User: The target is the calponin-homology (CH) domain of Dictyostelium discoideum gelation factor.

Target sequence: NSPKAALLEWVRKQVAPYKVVVNNFTDSWCDGRVLSALTDSLKPGVREMSTLTGDAVQDIDRSMDIALEEYEIPKIMDANDMNSLPDELSVITYVSYFRDYAL

Starting nanobody, numbered sequentially along its chain: EVQLLESGGGEVQPGGSLRLSCAASGFPEETAFDSWYRQAPGKQREWVSTISTLGRQNYAESVKGRFTISRDNAKNTLYLQMSSLRAEDTAVYYCARFDFRYDYDYDDFYTVWGQGTLVTVKP

The predicted pose of the binder on its target:
């Protein structure tokens, strides 16, 4: 399997308990729900889904802040960019840091 | 074979400036996701800056406003313009390019790293 397909399948497994659908590394990430679920999946309770505001940029940025604080994952992309027109390689790179943490 | 080679490091007084370069060879493509990292003596390697395939620039809070990342795709070269340098900026600076690769025995991503260039800001 390709590295991209393997990473996507890993994300799907991580977020399955949160009932969040992820199909790609572009538009599936725009509303912040996938990122927030993924963030919580690595340390349950750190990013409770009930605290999402529905403001996608705010929700993404909070999840990125939590990932920096809890996992030391750098904020290599802007929350505004993930919400509006995410660059696929940027999302893949950022998400790969989450997988590296979990390994 | 893909290789990255940093240059431009050296000694500088506080408040000084340097421009680091990262020459890439062996890449067939014109766009990339490139980063600068640094490692101070006795510390872990830390992220400094990233330029995306779309040219979006992001910076660690500690360097924001002082460092500028750029890329010349025609020359396949990544740059880091550093200004207002401080003693805490002393480190070996590495460029990195994110690459997709599938190896037979495992399913993983590669980051291609340069060998590093030393920047010393005198106390």
């Amino acid at each position: 399997n390709s590295p991209k397909a393997a990473l996507l399948e890993w994300v799907r497994k991580q977020v399955a308990p949160y009932k969040v659908v992820v199909n790609n590394f572009t538009d599936s990430w725009c509303d912040g729900r996938v990122l927030s679920a993924l963030t919580d999946s690595l340390k349950p309770g750190v990013r409770e889904m009930s605290t999402l505001t529905g403001d996608a940029v705010q929700d993404i940025d909070r999840s990125m802040d939590i990932a920096l604080e809890e996992y030391e994952i750098p904020k290599i992309m802007d929350a505004n960019d993930m919400n509006s027109l995410p660059d696929e390689l940027s999302v893949i790179t950022y998400v790969s840091y989450f997988r590296d943490y979990a390994l | 074979e893909v290789q990255l080679l940093e240059s431009g490091g050296g000694e500088v007084q506080p408040g000084g400036s340097l421009r680091l370069s990262c020459a890439a060879s062996g890449f067939p493509e014109e766009t990339a996701f490139d980063s600068w990292y640094r490692q101070a003596p006795g510390k872990q390697r830390e992220w400094v800056s990233t330029i995306s395939t779309l040219g979006r620039q992001n910076y660690a809070e500690s360097v924001k406003g002082r460092f500028t990342i750029s890329r010349d795709n025609a020359k396949n070269t990544l740059y880091l313009q550093m200004s207002s340098l401080r003693a805490e900026d002393t480190a070996v600076y590495y460029c990195a390019r994110f690459d997709f690769r599938y190896d037979y025995d495992y399913d993983d991503f590669y980051t291609v790293w340069g060998q590093g260039t030393l920047v010393t800001v005198k106390p």

All structures and mutation effects here are inferred from computational predictions rather than measured.

What does N58Y/R101Y do to the binder?

Model: It is predicted to be deleterious. In CDR2, N58 hydrogen-bonds to the backbone of target I76. Tyrosine reaches farther, to target D78 and D81, but gives up that bond, which may be the cost. In CDR3, R101 has no stable contact and Y101 only grazes target P3. The starting design remains the parent.

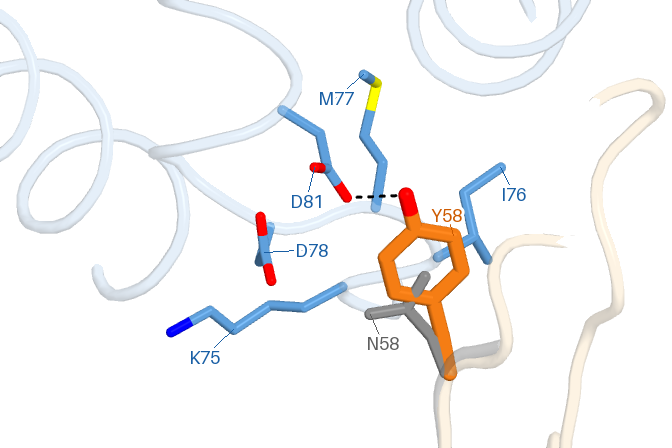
N58Y near target I76, D78 and D81, with the old side chain gray, the new one orange and target residues blue. Each close-up shows one of several predicted models, with close polar atoms joined by dashes; the discussion ignores those that don't recur across predictions.

User: What about F33Y/F109S?

Model: Predicted affinity falls sharply. F33 in CDR1 lies against target I76, L89, S90 and T93, while F109 in CDR3 covers target P3, L7, I92 and S96. The variant cannot be placed reliably, so its contacts are unknown, but added hydroxyls may suit these largely nonpolar patches poorly.

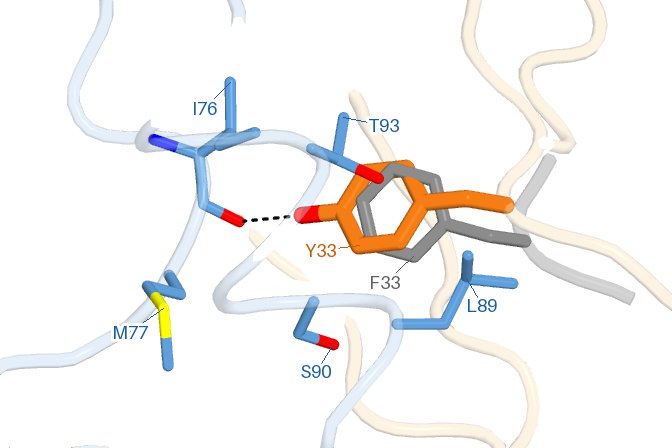
F33Y with target I76, L89, S90 and T93.

User: And R56V/F109V?

Model: This variant is far less likely to bind, by the model, which finds no convincing placement for it. Valine cannot reproduce the salt bridge from R56 in CDR2 to target D81, and it probably covers less of the patch around target I92 than F109 does.

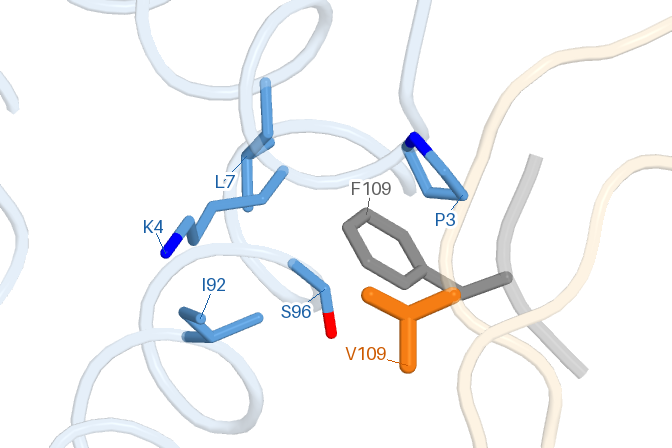
F109V with target P3, L7, I92 and S96.

User: How does R56K/F100G fare?

Model: Predicted affinity falls. Lysine pairs with target D78 and D81 but loses arginine's hydrogen bond to the target L85 backbone. In CDR3, glycine removes the ring resting on target L89 and I92. Either loss could matter.

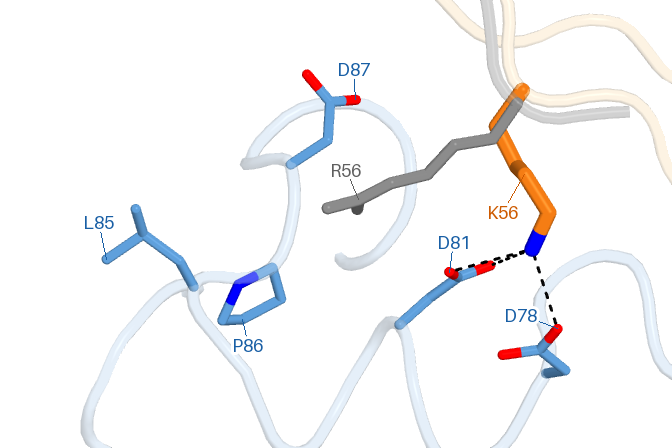
R56K near target D78, D81 and L85.

User: What happens with F33V/F98V?

Model: It is predicted to be strongly beneficial and becomes the parent. V33 keeps target L89 and S90 but lets go of I76 and T93. In CDR3, F98 lies against target L89, I92 and T93, whereas V98 only brushes L89 and T93. Meanwhile, binder T50 meets target I76, binder T53 settles against target D87, and binder N58 hydrogen-bonds to target D78, though binder F109 leaves target L7. Smaller side chains may let CDR2 seat better, but neither valine can be credited alone.

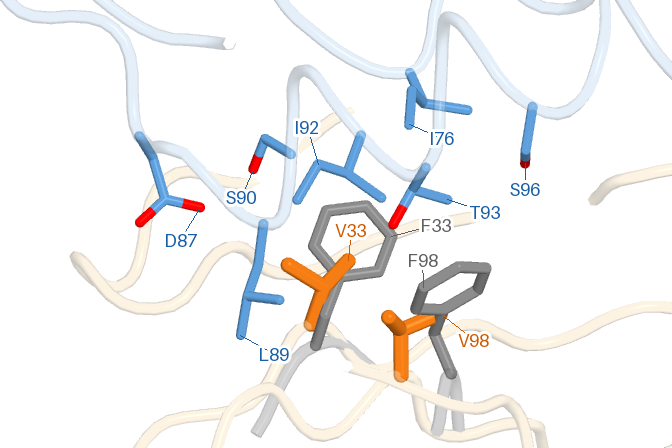
F33V/F98V with target I76, L89, S90, I92 and T93.

User: On that parent, what does R56K/V98T do?

Model: It lowers predicted affinity. K56 forms salt bridges with target D78 and D81 but lacks arginine's close fit against D81. T98 sits closer to target L89, and binder D107 loses its salt bridge to target K4. Those losses, or a hydroxyl beside leucine, may be responsible.

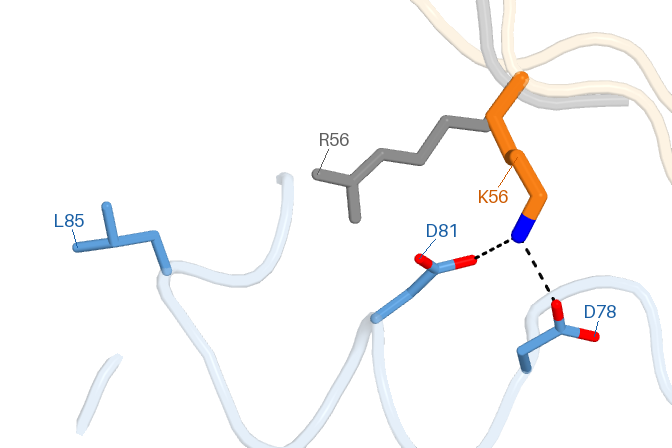
R56K beside target D78, D81 and L85.

User: What about T50L/F109M?

Model: The pair is predicted to be deleterious. In CDR2, leucine touches target I76 as threonine does. M109, however, loses the ring's hold on target P3, K4 and I92, and binder D107 and D108 lose contacts nearby. A loosened CDR3 is a plausible cause.

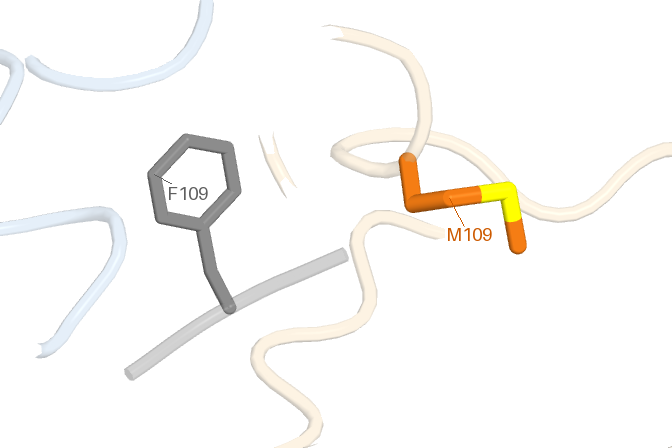
F109M, with the old binder laid onto the new pose and no target residue near enough to draw.

User: And R56N/D105Q?

Model: Binding is less likely, by the model. N56 replaces the salt bridge to target D81 with a hydrogen bond, and Q105 in CDR3 loses a glancing contact with target S2. Binder D108 gains a salt bridge to target R99, but binder D107 loses its own to target K4. The missing charge at binder position 56 may contribute.

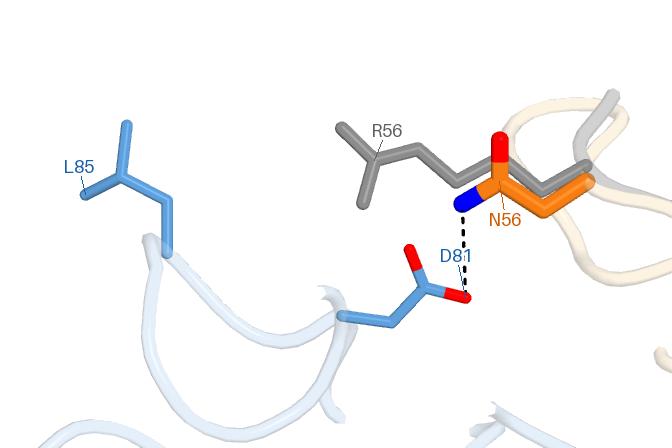
R56N near target D81 and L85.

User: How does D108V/F109Q compare?

Model: Predicted affinity drops. Binder D108 lies against target S2 and P3 and hydrogen-bonds to the K4 backbone, and valine keeps none of this. Q109 trades the ring's contacts for a hydrogen bond to target S96, and the binder shifts. This stretch of CDR3 seems to prefer its original polar and nonpolar pattern.

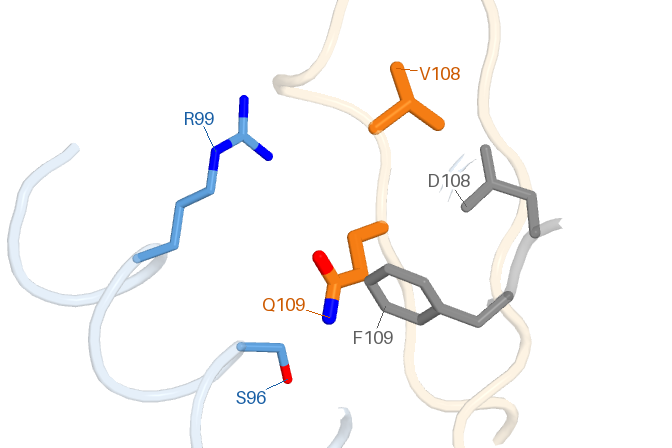
D108V/F109Q near target S96 and R99, with the old binder laid onto the new pose.

User: What does N58Y/Y106E do?

Model: It is predicted to be deleterious. Y58 hydrogen-bonds to target D81 instead of D78, while binder position 106 has no lasting contact either way. Binder F100 also leaves target E88, and binder D108 leaves target S2. Both variants containing N58Y fare worse, suggesting that the ring fits poorly.

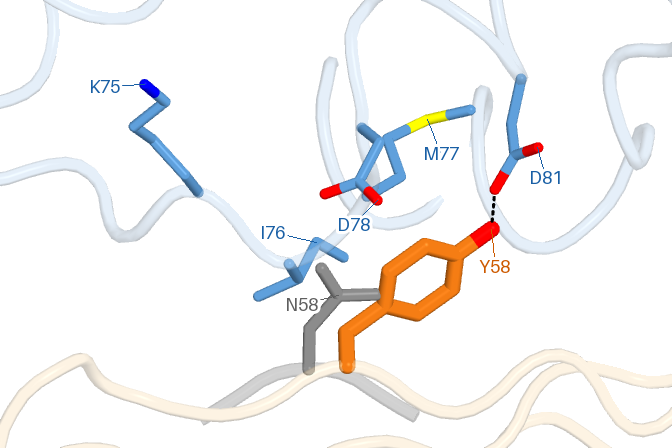
N58Y beside target I76, M77, D78 and D81.

User: And R56K/D108N?

Model: Predicted affinity declines. K56 again pairs with target D78 and D81, while binder N58 loses its bond to target D78. N108 is similar in shape to aspartate yet disengages from target S2, P3 and K4, so the negative charge may help hold the loop there.

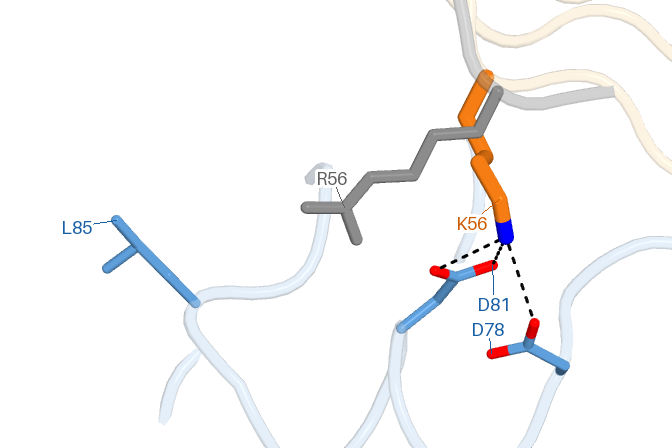
R56K with target D78, D81 and L85.

User: What about T53R/F100M?

Model: It is predicted to be strongly deleterious. T53 in CDR2 hydrogen-bonds to target D87 and touches L89. Arginine makes a salt bridge to that aspartate but leaves the leucine. M100 keeps target L89 and loses E88. The fit of a small residue and a flat ring may be worth more than the new charge pair.

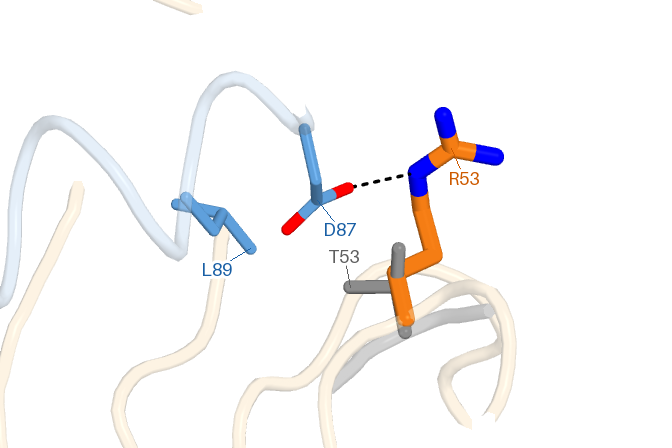
T53R near target D87 and L89.

User: How does R56K/D108E fare?

Model: It is less likely to bind, by the model. Both charges are preserved and K56 reaches target D78 and D81, but E108 loses target S2, P3 and K4, and the binder moves. Binder N58 again loses its bond to target D78. Side-chain geometry appears to matter as well as charge.

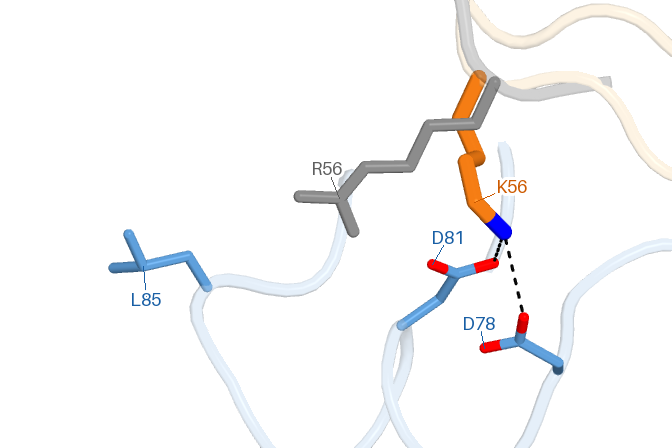
R56K alongside target D78, D81 and L85.

User: What happens with V98W/D107E?

Model: Predicted affinity falls steeply. Where valine makes only light contact, tryptophan presses against target T93, S96 and Y97. E107 loses the salt bridge to target K4. The binder shifts, and CDR2 gives up contacts with target D78 and D87, so the large ring may be wedging it out of place.

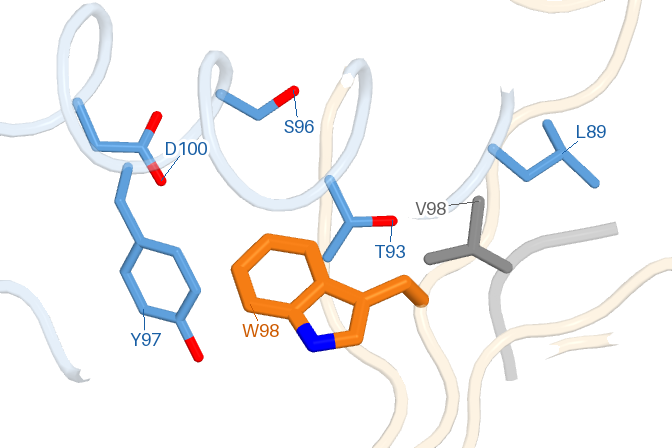
V98W with target L89, T93, S96 and Y97.

User: And T50A/N58K?

Model: The model makes binding much less likely. A50 still touches target I76, and K58 exchanges a hydrogen bond for salt bridges to target D78 and D81. However, the binder repositions, and its V33 and T53 both leave target L89. The added charge pairs apparently cannot make up for that disturbed fit.

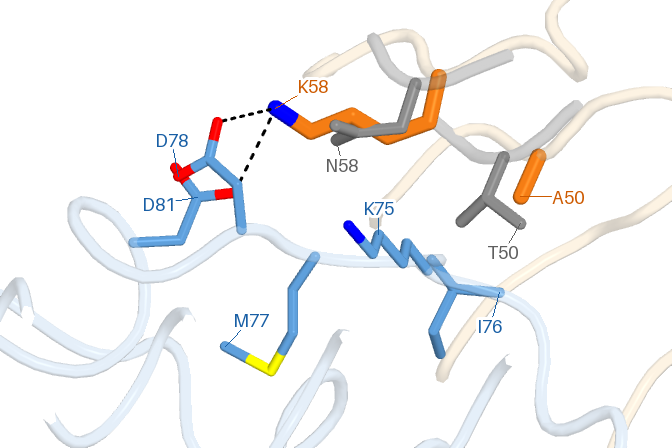
T50A/N58K near target I76, M77, D78 and D81.

User: What does R56K/D105G do?

Model: It is predicted to be deleterious. K56 adds a salt bridge to target D78 as binder N58 loses its bond there, perhaps through competition. G105 drops a faint contact with target S2, the pose changes, and binder D107 separates from target K4. Glycine may also make CDR3 too flexible.

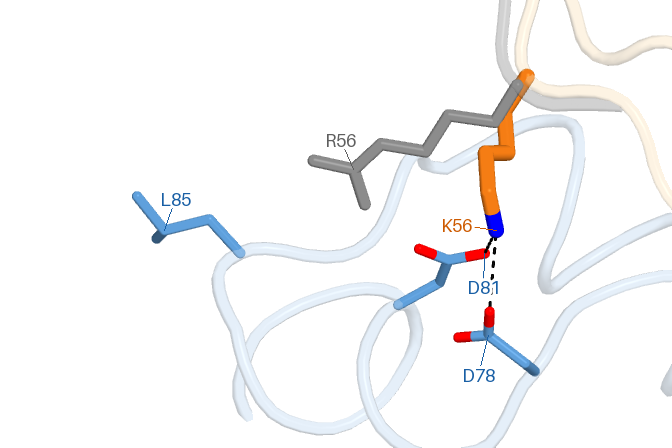
R56K and target D78, D81 and L85.

User: What about R56D/D108Y?

Model: Predicted affinity drops greatly. D56 puts a negative charge beside target D81, probably turning attraction into repulsion. Y108 loses the hydrogen bond to the target K4 backbone and merely skims P3, so both CDR2 and CDR3 give up polar contacts.

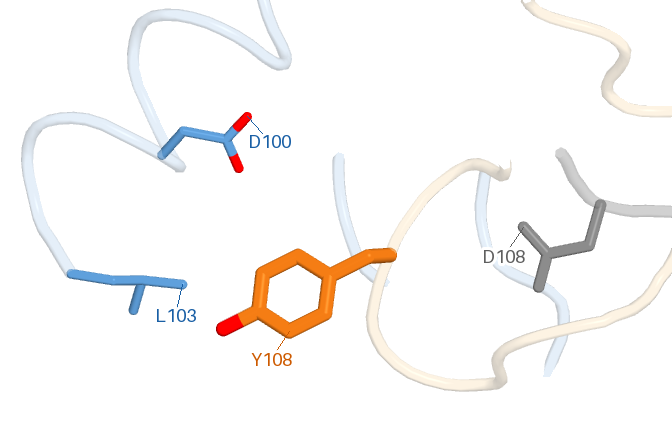
D108Y near target D100 and L103, with the old binder laid onto the new pose.

User: How does N58H/F109R compare?

Model: It is predicted to be highly deleterious. H58 stays against target I76 and M77 but lacks the hydrogen bond to D78. R109 abandons target P3, K4 and I92, and the binder shifts. A positive side chain is probably ill suited to a nonpolar patch bordered by lysine.

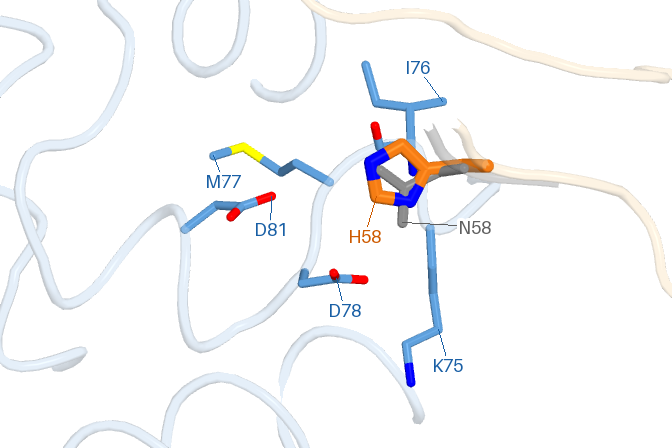
N58H beside target I76, M77 and D78.

User: And T31D/D99E?

Model: Predicted affinity rises, and this variant becomes the parent. Binder positions 31 in CDR1 and 99 in CDR3 only graze target L89, both before and after. Their contacts do not explain the gain, and neither mutation is tested alone.

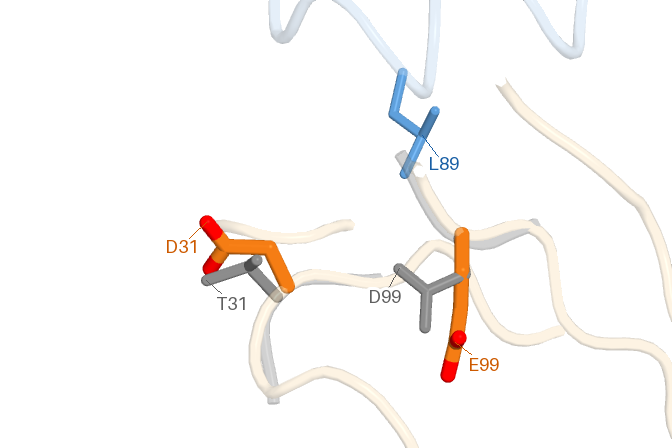
T31D/D99E near target L89.

User: Which design is best overall, and what does this target want from a binder?

Model: The best carries T31D/F33V/F98V/D99E. It has a confidently predicted interface and is far more likely to bind than the start, by the model.

Its sequence: EVQLLESGGGEVQPGGSLRLSCAASGFPEEDAVDSWYRQAPGKQREWVSTISTLGRQNYAESVKGRFTISRDNAKNTLYLQMSSLRAEDTAVYYCARVEFRYDYDYDDFYTVWGQGTLVTVKP

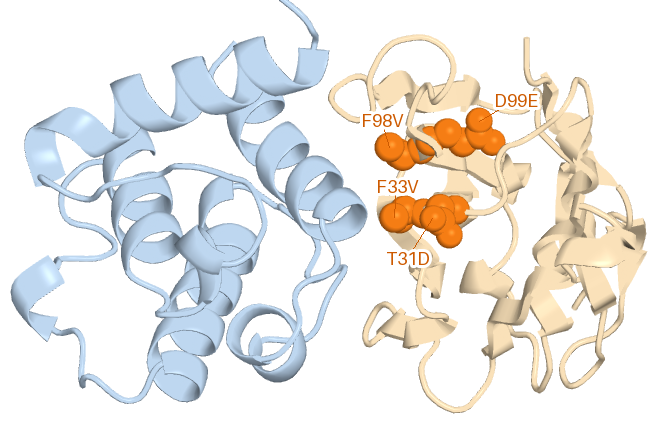
The final complex, with the target pale blue, the binder pale orange and side chains that differ from the start as orange spheres.

Because the mutations come in pairs, preferences at single positions are inferences. Around target L89, the predictions favor compact valines at binder positions 33 and 98, with acidic D31 and E99 nearby. They favor keeping the binder's aromatic F100 against target E88, L89 and I92, and its F109 against target P3, K4 and I92.

In CDR2, they favor R56 for target D81 and the L85 backbone, N58 for a hydrogen bond to target D78, and small T50 and T53 for target I76 and D87, respectively. In the binder's framework, W47 covers target P74, K75 and I76, and Y37 hydrogen-bonds to target Y97, though neither is varied.

The predictions argue against bulky residues at binder positions 58 and 98, replacing R56 even with lysine, and removing the F100 or F109 rings. They also favor leaving the binder's D105, D107 and D108 alone. Extra salt bridges bring no predicted benefit in variants that lose the existing close fit.